The target is a luciferase-like monooxygenase from Rhodococcus, or possibly one domain of it. The site combines an exposed strand with neighboring helices near the C-terminus, and the binder is a nanobody of 118 residues. All structures and outcomes here are computed predictions that no experiment has checked.

Target sequence: MVVSADAVVADDDATARELASTYGHWTHSIRSGHGAIPYPDPETTPPLTDEERALVDDRIVTQFVGAPSSVAERLDTLRRVTDADELVVTSVTHGHEDRLRSYELLAREWGLARVRAA

Starting nanobody: QVQLVESGGGLVQPGGSLRLSCAASGFTFINYLMNWYRQVPGQGLEWVTSIVLKVLLFYADSVKGRFTVSRDNPKSTVSLQMNSLKPEDTGVYYCMAESYYYYNEYHWGQGTQVTVSS

This is the structural model for those sequences.
């Protein structure tokens, strides 16, 4: 069984949360019927209103956001509870480099943790 | 001593399929994240997909749903199944091994040509 997961990974939790902070804005643009906007820049995007957040909170809470070890542990829990054979991880961020960095950090953490445990 | 050898490239029509293979030797394969990259004519080197220990998979948006990466750890091979090929997939495909332990340890293959043309 293949399970998909949406993740944002950075060197620390605070950085990851900042990079992920506009996911709700992006989701809201899709659901509002006006078409998707480009993924918004966290530096220039104001916080969601309470009304806006309520409309997209289901998507925000399903993201795996954090430092590499935290995200890897939560993904391993997902793998176990779903009995997944494979996890396909996707990241959406304003910057392309931040997306690739998420993949690199998570891949290294996952591999190191599992090789050490063996 | 370390060697990565790609194979399976060739000429294929749009909508066709190819399966690339990469045989690795000279290092402990399970300690490495395995990657596919491609050099597209007129563009830089583009990351395509990564696989960690057969379980954690990452795909570039442009190939998701069409390409499937897999690895055979006992045989020290990684494969890329490419379906629904498009002219924009034309390029030289490289296998790359990246150490979980050492930040700067990368091994590259020599590449295999994939050409998608009518």
């Amino acid at each position: 069984m293949v399970v998909s997961a949406d993740a944002v990974v950075a060197d620390d939790d605070a950085t990851a949360r900042e990079l992920a902070s506009t996911y709700g804005h992006w989701t809201h643009s899709i659901r509002s019927g006006h078409g998707a906007i480009p993924y918004p820049d966290p530096e220039t995007t104001p916080p969601l209103t309470d009304e806006e957040r309520a409309l997209v909170d289901d998507r925000i809470v399903t993201q795996f956001v954090g430092a590499p070890s935290s995200v890897a542990e939560r993904l391993d829990t997902l793998r176990r509870v779903t009995d997944a054979d494979e996890l396909v991880v996707t990241s959406v961020t304003h910057g392309h480099e931040d997306r690739l960095r998420s993949y690199e950090l998570l891949a290294r953490e996952w591999g190191l943790a599992r090789v050490r445990a063996a | 001593q370390v060697q990565l050898v790609e194979s399976g490239g060739g000429l294929v029509q749009p909508g066709g399929s190819l399966r690339l293979s990469c045989a690795a030797s000279g290092f402990t394969f399970i300690n490495y994240l395995m990657n596919w990259y491609r050099q597209v004519p007129g563009q830089g080197l583009e990351w395509v997909t990564s696989i960690v220990l057969k379980v954690l998979l990452f795909y570039a948006d442009s190939v998701k749903g069409r390409f499937t990466v897999s690895r055979d750890n006992p045989k020290s091979t990684v494969s890329l199944q490419m379906n629904s090929l498009k002219p924009e997939d034309t390029g030289v495909y490289y296998c790359m091994a990246e150490s979980y332990y050492y930040y700067n340890e990368y091994h590259w293959g020599q590449g295999t040509q994939v050409t998608v043309s009518s």

Numbering is sequential along each chain, without an antibody scheme. The nanobody's CDR2 pairs with the target strand at Leu87 and Val89, while CDR3 lies against the target's Arg108 to Val115. Each candidate mutates the reference, the best nanobody so far, and is compared with it.

The first candidate changes phenylalanine 58 to leucine in CDR2, where the ring rests against the target's Val89, Tyr103, Leu106 and Ala107. Predicted affinity shows no real departure from the reference, which stays. Leucine reaches only Val89 and Tyr103, and the binder's Leu56 loses touch with target Leu87, yet a smaller hydrophobic group appears to suffice.

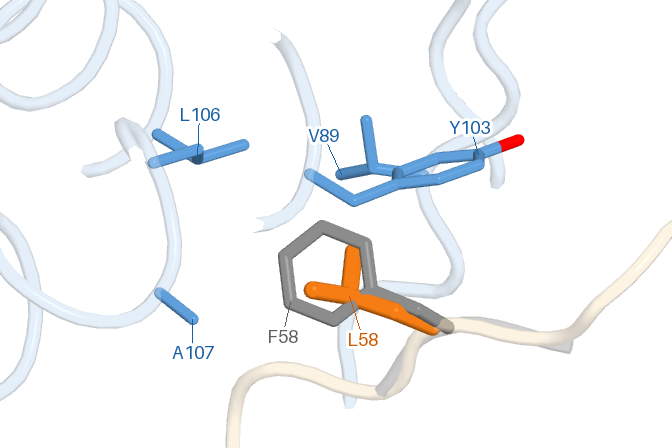
Phenylalanine 58 (old, gray) to leucine (new, orange), with target Val89, Tyr103, Leu106 and Ala107 in blue. Here and below, any dashes link polar atoms that lie close in one sampled model; some don't hold up in repeat predictions, and the text doesn't count them.

Next comes tyrosine 100 to arginine in CDR3. The tyrosine covers the target's Gly111, Leu112 and Val115. Predicted affinity is greatly diminished, and no reliable binding pose emerges. A charged group is probably a poor cover for this nonpolar patch, especially with target arginines nearby.

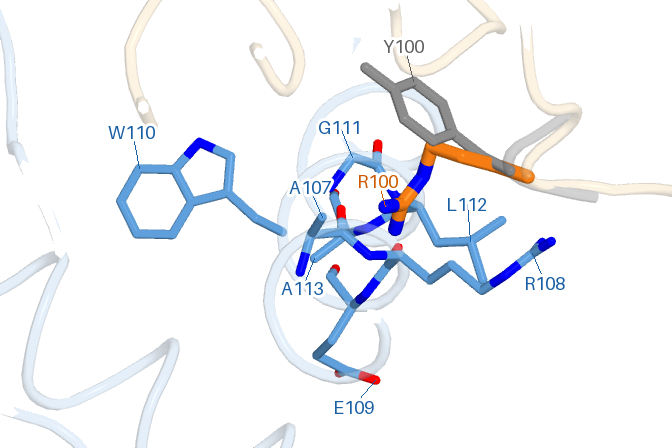
Tyrosine 100 to arginine, overlaid on the reference pose near target Arg108, Gly111 and Leu112.

Leucine 56 to threonine alters a CDR2 side chain nestled among the target's Leu87, Val89, Leu106 and Trp110. Modelled affinity is severely compromised, and the nanobody cannot be placed with confidence. Shorter and more polar, threonine likely leaves this hydrophobic hollow underfilled.

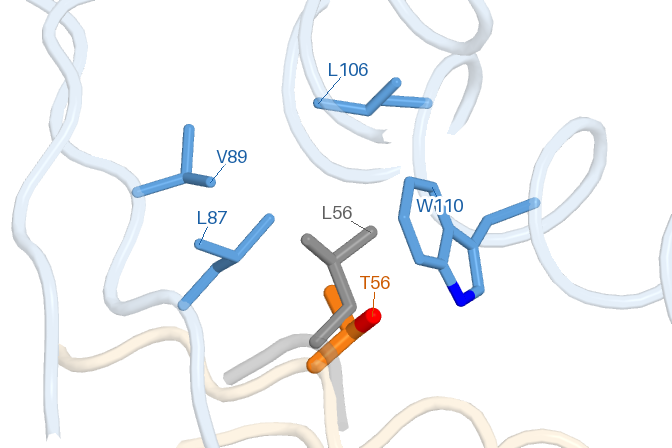
Leucine 56 to threonine, overlaid on the reference pose among target Leu87, Val89, Leu106 and Trp110.

The next candidate combines valine 55 to lysine, tyrosine 59 to leucine and tyrosine 106 to aspartate. Val55 pairs its backbone with target Leu87 and leans on Trp110, Tyr59 contacts target Val88, and Tyr106 grazes target Arg108. The model predicts badly impaired binding and gives no dependable pose. Lost packing along the strand is plausible, but no single mutation can be blamed.

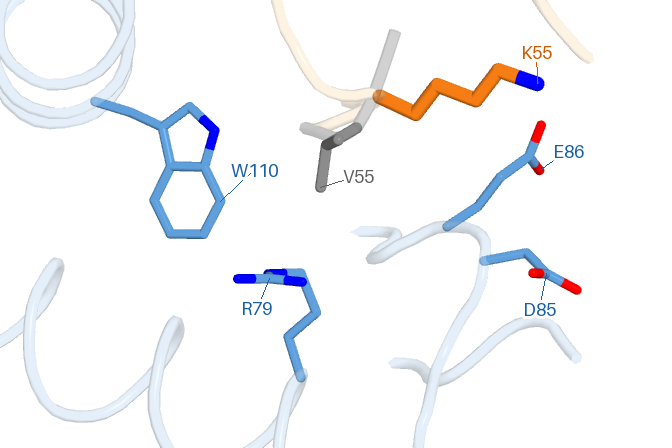
Valine 55 to lysine, with target Arg79, Asp85, Glu86 and Trp110.

Leucine 56 to lysine is paired with tyrosine 100 to leucine, altering the residues that meet the target's hollow beside Trp110 and its patch around Leu112. The predicted effect on binding is strongly unfavorable, with the pose unresolved. Burying a charge at position 56 could be enough to explain this, so the cost of leucine at 100 remains unknown.

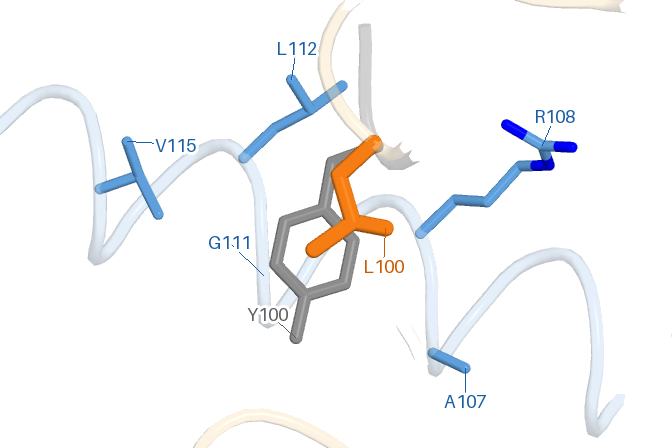
Tyrosine 100 to leucine, overlaid on the reference pose beside target Gly111, Leu112 and Val115.

Leucine 57 to tyrosine changes a residue that touches target Glu86 and forms backbone hydrogen bonds with target Leu87 and Val89. Predicted affinity declines from the reference. Tyrosine keeps the backbone pairing, hydrogen bonds to Glu86 and adds contact with target Val88, but the binder's Leu56 slips off Val89. Disturbing that buried neighbor may cost more than the new surface contacts return.

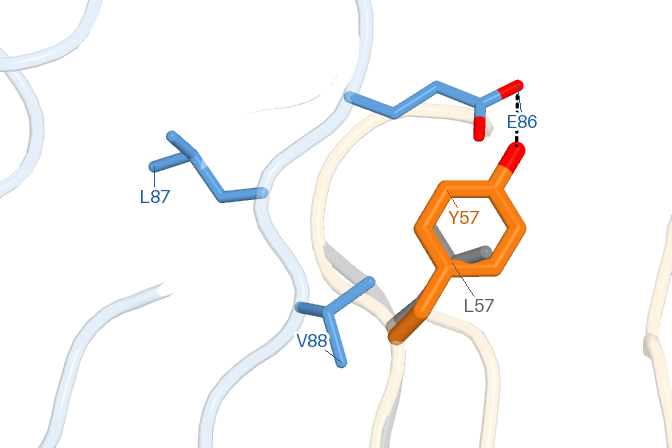
Leucine 57 to tyrosine, with target Glu86, Leu87 and Val88.

Phenylalanine 58 to tryptophan enlarges the ring that sits between the target's Val89 and the helix bearing Tyr103. Computed affinity drops sharply, and no credible pose is found. Since leucine is tolerated here, the likely problem is that the space is too tight for an indole.

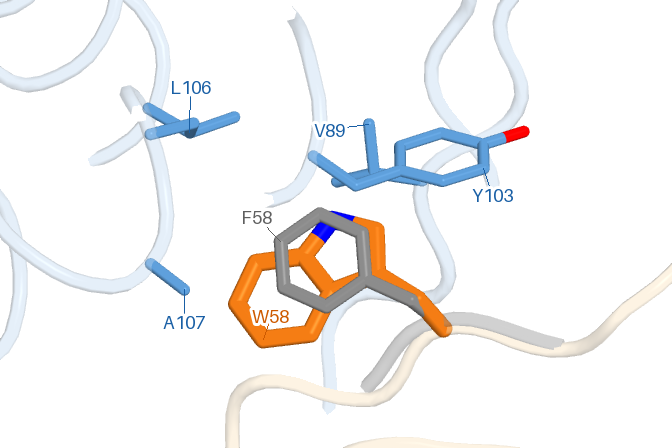
Phenylalanine 58 to tryptophan, overlaid on the reference pose among target Val89, Tyr103, Leu106 and Ala107.

Tyrosine 59 to glutamate comes with glutamate 98 to aspartate. Tyr59 lies on target Val88, while Glu98 forms a salt bridge with target Arg108 but also sits near the like-charged Glu104. Predicted affinity is heavily compromised, leaving the pose uncertain. Both candidates that replace Tyr59 fare poorly, which suggests its ring matters, though neither changes it alone.

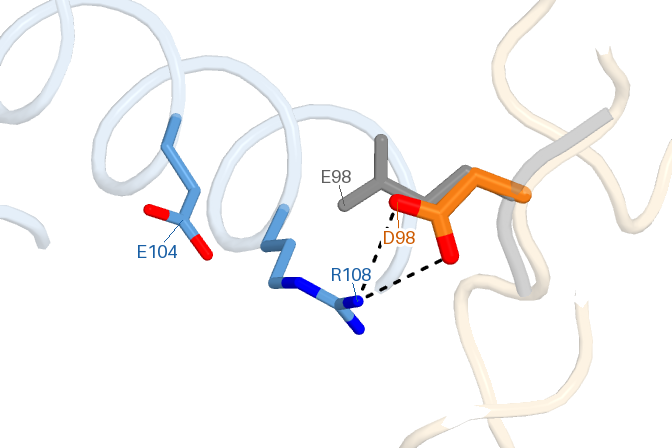
Glutamate 98 to aspartate, with target Glu104 and Arg108.

Tyrosine 103 to proline changes a CDR3 residue whose backbone hydrogen bonds to target Arg108. The model predicts improved binding, and this candidate becomes the reference. Proline only brushes Arg108, which now bonds to the backbone of the binder's Tyr100 and no longer packs against Glu98. Because proline restricts backbone motion, it may hold the loop in a shape suited to the helix.

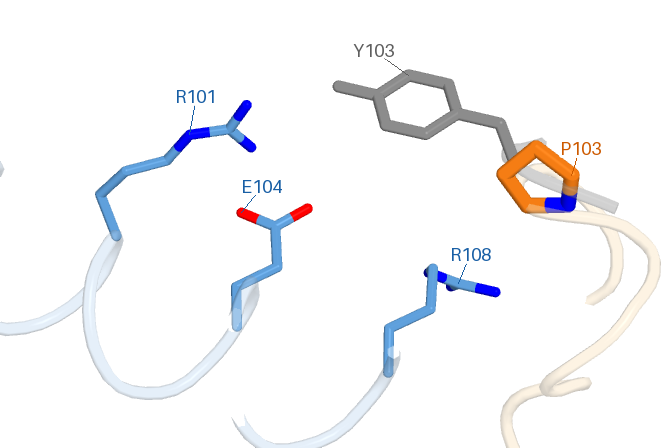
Tyrosine 103 to proline, with target Arg101, Glu104 and Arg108.

The following candidate carries leucine 53 to threonine and leucine 57 to lysine. In the current reference, Leu53 touches the target's Gly111, Arg114 and Val115, and Leu57 lies over target Glu86 and Val88. The predicted effect on binding is favorable, and both mutations are carried forward. Lys57 forms a salt bridge with Glu86 and keeps the backbone pairing. Thr53 retains the Arg114 contact, while the binder's Leu56 loses target Leu87. Charge complementarity is an attractive explanation, but the two mutations share the credit.

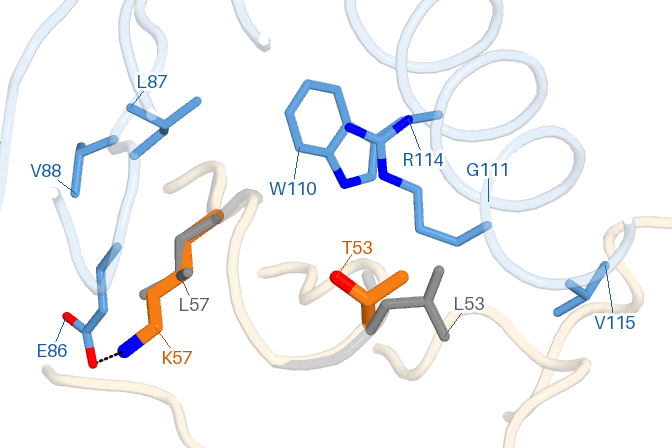
Leucine 57 to lysine and leucine 53 to threonine, with target Glu86, Val88, Trp110 and Arg114.

Leucine 33 to tyrosine in CDR1 joins glutamate 98 to aspartate and tyrosine 106 to lysine. Leu33 touches target Ala107, Glu98 now sits near target Glu104 without its salt bridge, and Tyr106 has no stable partner. Predicted affinity improves over the reference, and all three mutations are kept. Tyr33 stays on Ala107 as the binder's Phe58 leaves it, Asp98 restores the bridge to target Arg108, and Lys106 brings a like charge near that arginine. Trading repulsion for attraction at position 98 may help, although its share is not isolated. Evidently aspartate is acceptable here, at least in this setting.

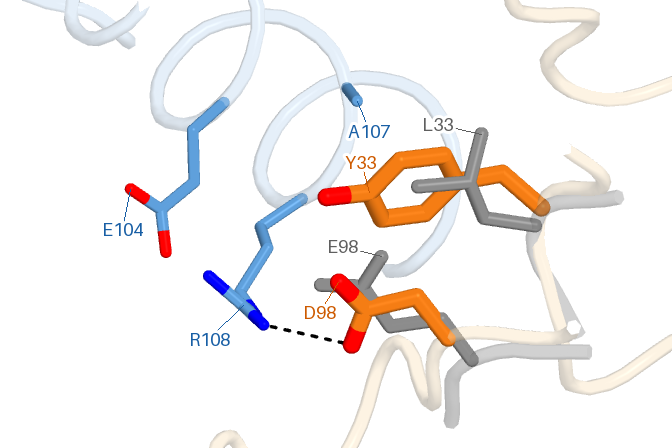
Leucine 33 to tyrosine and glutamate 98 to aspartate, with target Glu104, Ala107 and Arg108.

Phenylalanine 58 to glycine, tyrosine 100 to leucine and lysine 106 to isoleucine are tried together. Phe58 contacts the target's Val89, Tyr103 and Leu106, Tyr100 covers the patch at target Leu112, and Lys106 is near target Arg108. Modelled affinity falls far below the reference, without a trustworthy pose. Removing two interface rings probably outweighs any relief of charge repulsion.

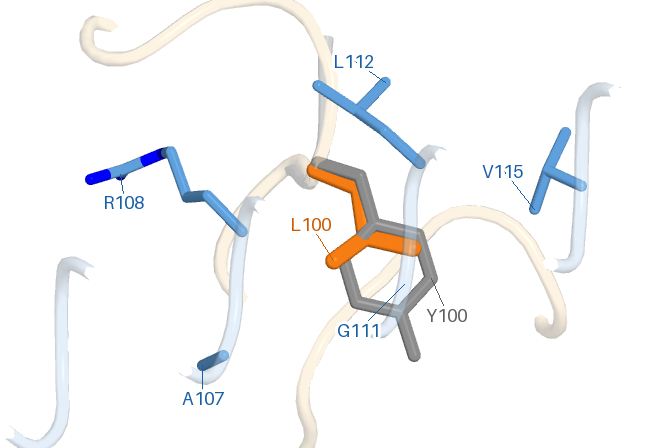
Tyrosine 100 to leucine, overlaid on the reference pose near target Arg108, Gly111, Leu112 and Val115.

Valine 52 to leucine accompanies lysine 106 to arginine. Val52 fits against the target's Ala107 and Trp110, and Lys106 neighbors target Arg108. Predicted affinity is severely compromised, and the complex has no well-defined arrangement. Both changes look conservative, but leucine may crowd the helix, or arginine may aggravate the repulsion.

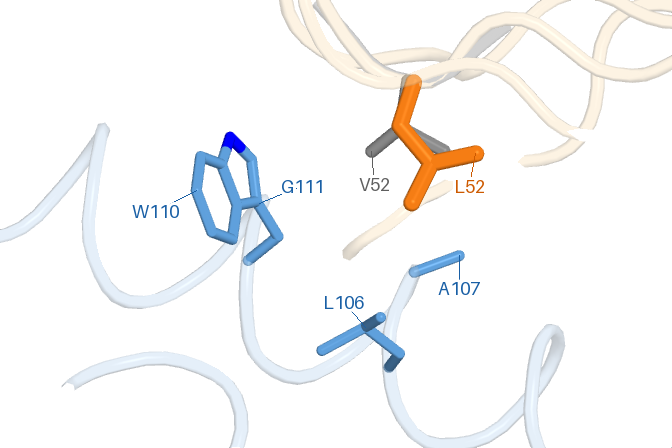
Valine 52 to leucine, with target Leu106, Ala107, Trp110 and Gly111.

Phenylalanine 58 to tyrosine adds a hydroxyl to the ring lodged against the target's Val89, Tyr103 and Leu106. The model predicts greatly impaired binding. Tyrosine keeps those contacts and hydrogen bonds to the backbone of target Tyr103 and Ala107. However, the binder's Thr53 loses a hydrogen bond it makes to target Trp110 in the reference, and Tyr101 leaves target Val115. The hydroxyl may wedge the surfaces apart, consistent with the limited room inferred from tryptophan.

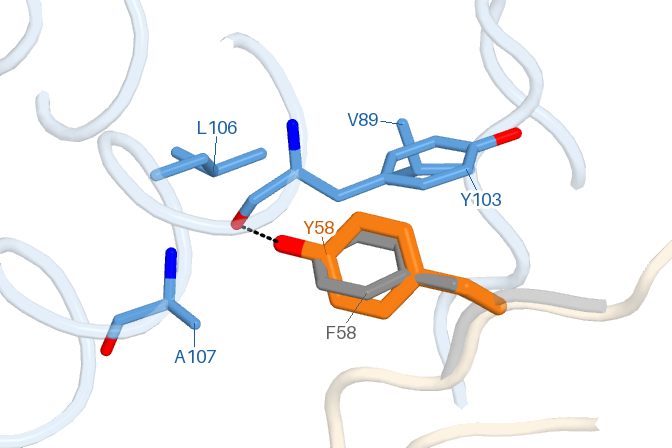
Phenylalanine 58 to tyrosine, with target Val89, Tyr103, Leu106 and Ala107.

Tyrosine 101 to leucine replaces a CDR3 ring resting on the target's Leu112 and Val115. The predicted effect on binding is neutral, so the reference stands. Leucine makes only glancing contact with either residue, suggesting that this packing contributes little.

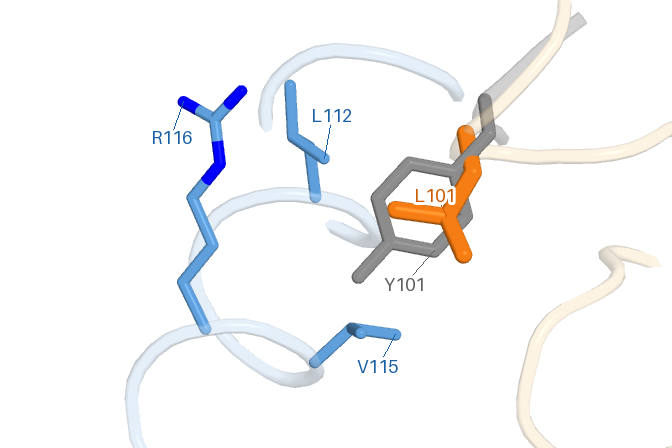
Tyrosine 101 to leucine, with target Leu112, Val115 and Arg116.

Tyrosine 101 to arginine puts a charge over the same target Leu112 and Val115. Predicted affinity is essentially level with the reference, which again stays. Arginine keeps the Leu112 contact and approaches the like-charged target Arg116 at no evident cost. Position 101 is probably exposed enough to accept a charge that position 100 does not.

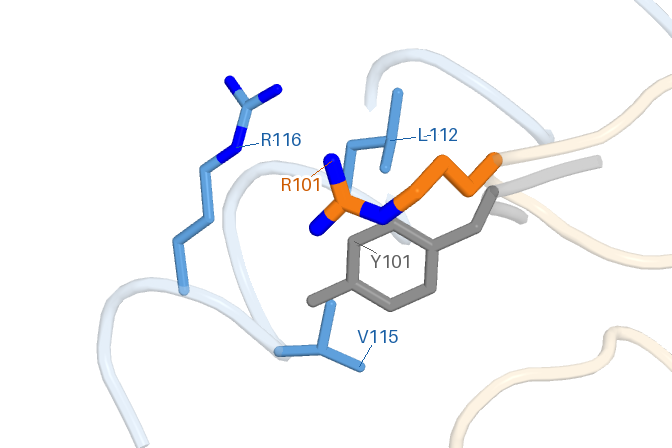
Tyrosine 101 to arginine, with target Leu112, Val115 and Arg116.

Another candidate combines tyrosine 33 to asparagine, valine 52 to tyrosine and valine 55 to tyrosine. Tyr33 and Val52 touch target Ala107, both valines meet target Trp110, and Val55 pairs with target Leu87. Computed affinity is greatly diminished, and no convincing pose is obtained. Large rings may not fit where the valines sit, though the loss of Tyr33 could also contribute.

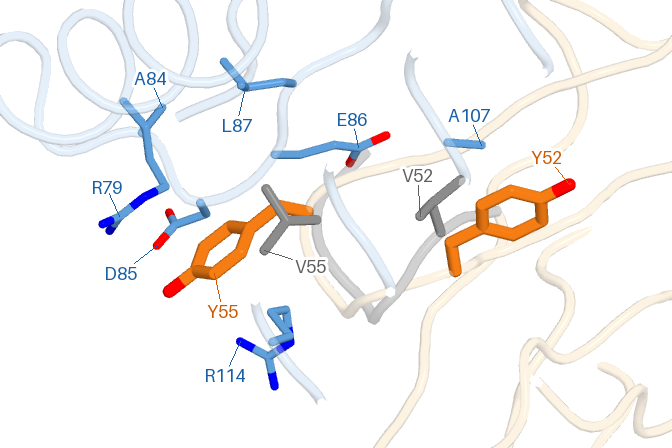
Valine 55 to tyrosine and valine 52 to tyrosine, with target Glu86, Leu87, Ala107 and Arg114.

The best design overall carries leucine 33 to tyrosine, leucine 53 to threonine, leucine 57 to lysine, glutamate 98 to aspartate, tyrosine 103 to proline and tyrosine 106 to lysine. It is predicted to bind far better than the starting nanobody, with a confidently modelled interface.

Final nanobody: QVQLVESGGGLVQPGGSLRLSCAASGFTFINYYMNWYRQVPGQGLEWVTSIVTKVLKFYADSVKGRFTVSRDNPKSTVSLQMNSLKPEDTGVYYCMADSYYYPNEKHWGQGTQVTVSS

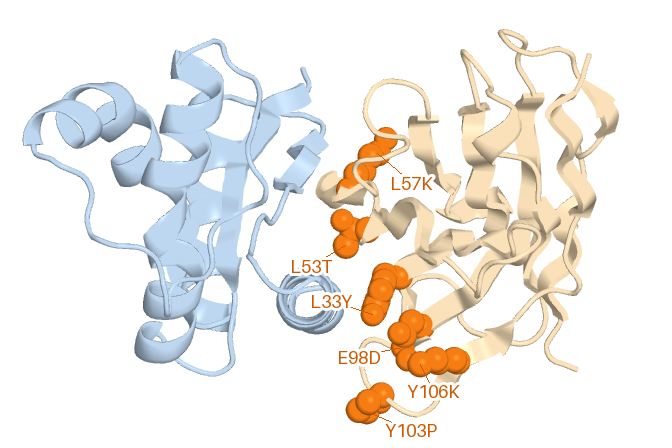
The final complex, with the target in pale blue, the nanobody in pale orange and side chains that differ from the start as orange spheres.

Against this target, the predictions favor a CDR2 that pairs through binder positions 55 and 57 with target Leu87 and Val89, backed by closely fitted hydrophobic side chains. In the binder, that means leucine at 56 and phenylalanine or leucine at 58. Valines at 52 and 55 and tyrosine at 59 are prudent to keep, although they are only ever changed alongside other positions. Tyrosine at 100 suits the target's Gly111, Leu112 and Val115, whereas position 101 is permissive. The framework contributes too, with Trp47 on target Leu100 and Tyr103, Asp61 bridging to target Arg99, and Lys64 bonding to target Thr90.

Around this core, the predictions favor proline at binder position 103 and, as parts of combined changes, lysine at 57 facing target Glu86 and aspartate at 98 facing target Arg108. They disfavor polar or charged residues at binder position 56, arginine at 100, tyrosine at 57 and anything larger than phenylalanine at 58, even when the new side chain adds hydrogen bonds.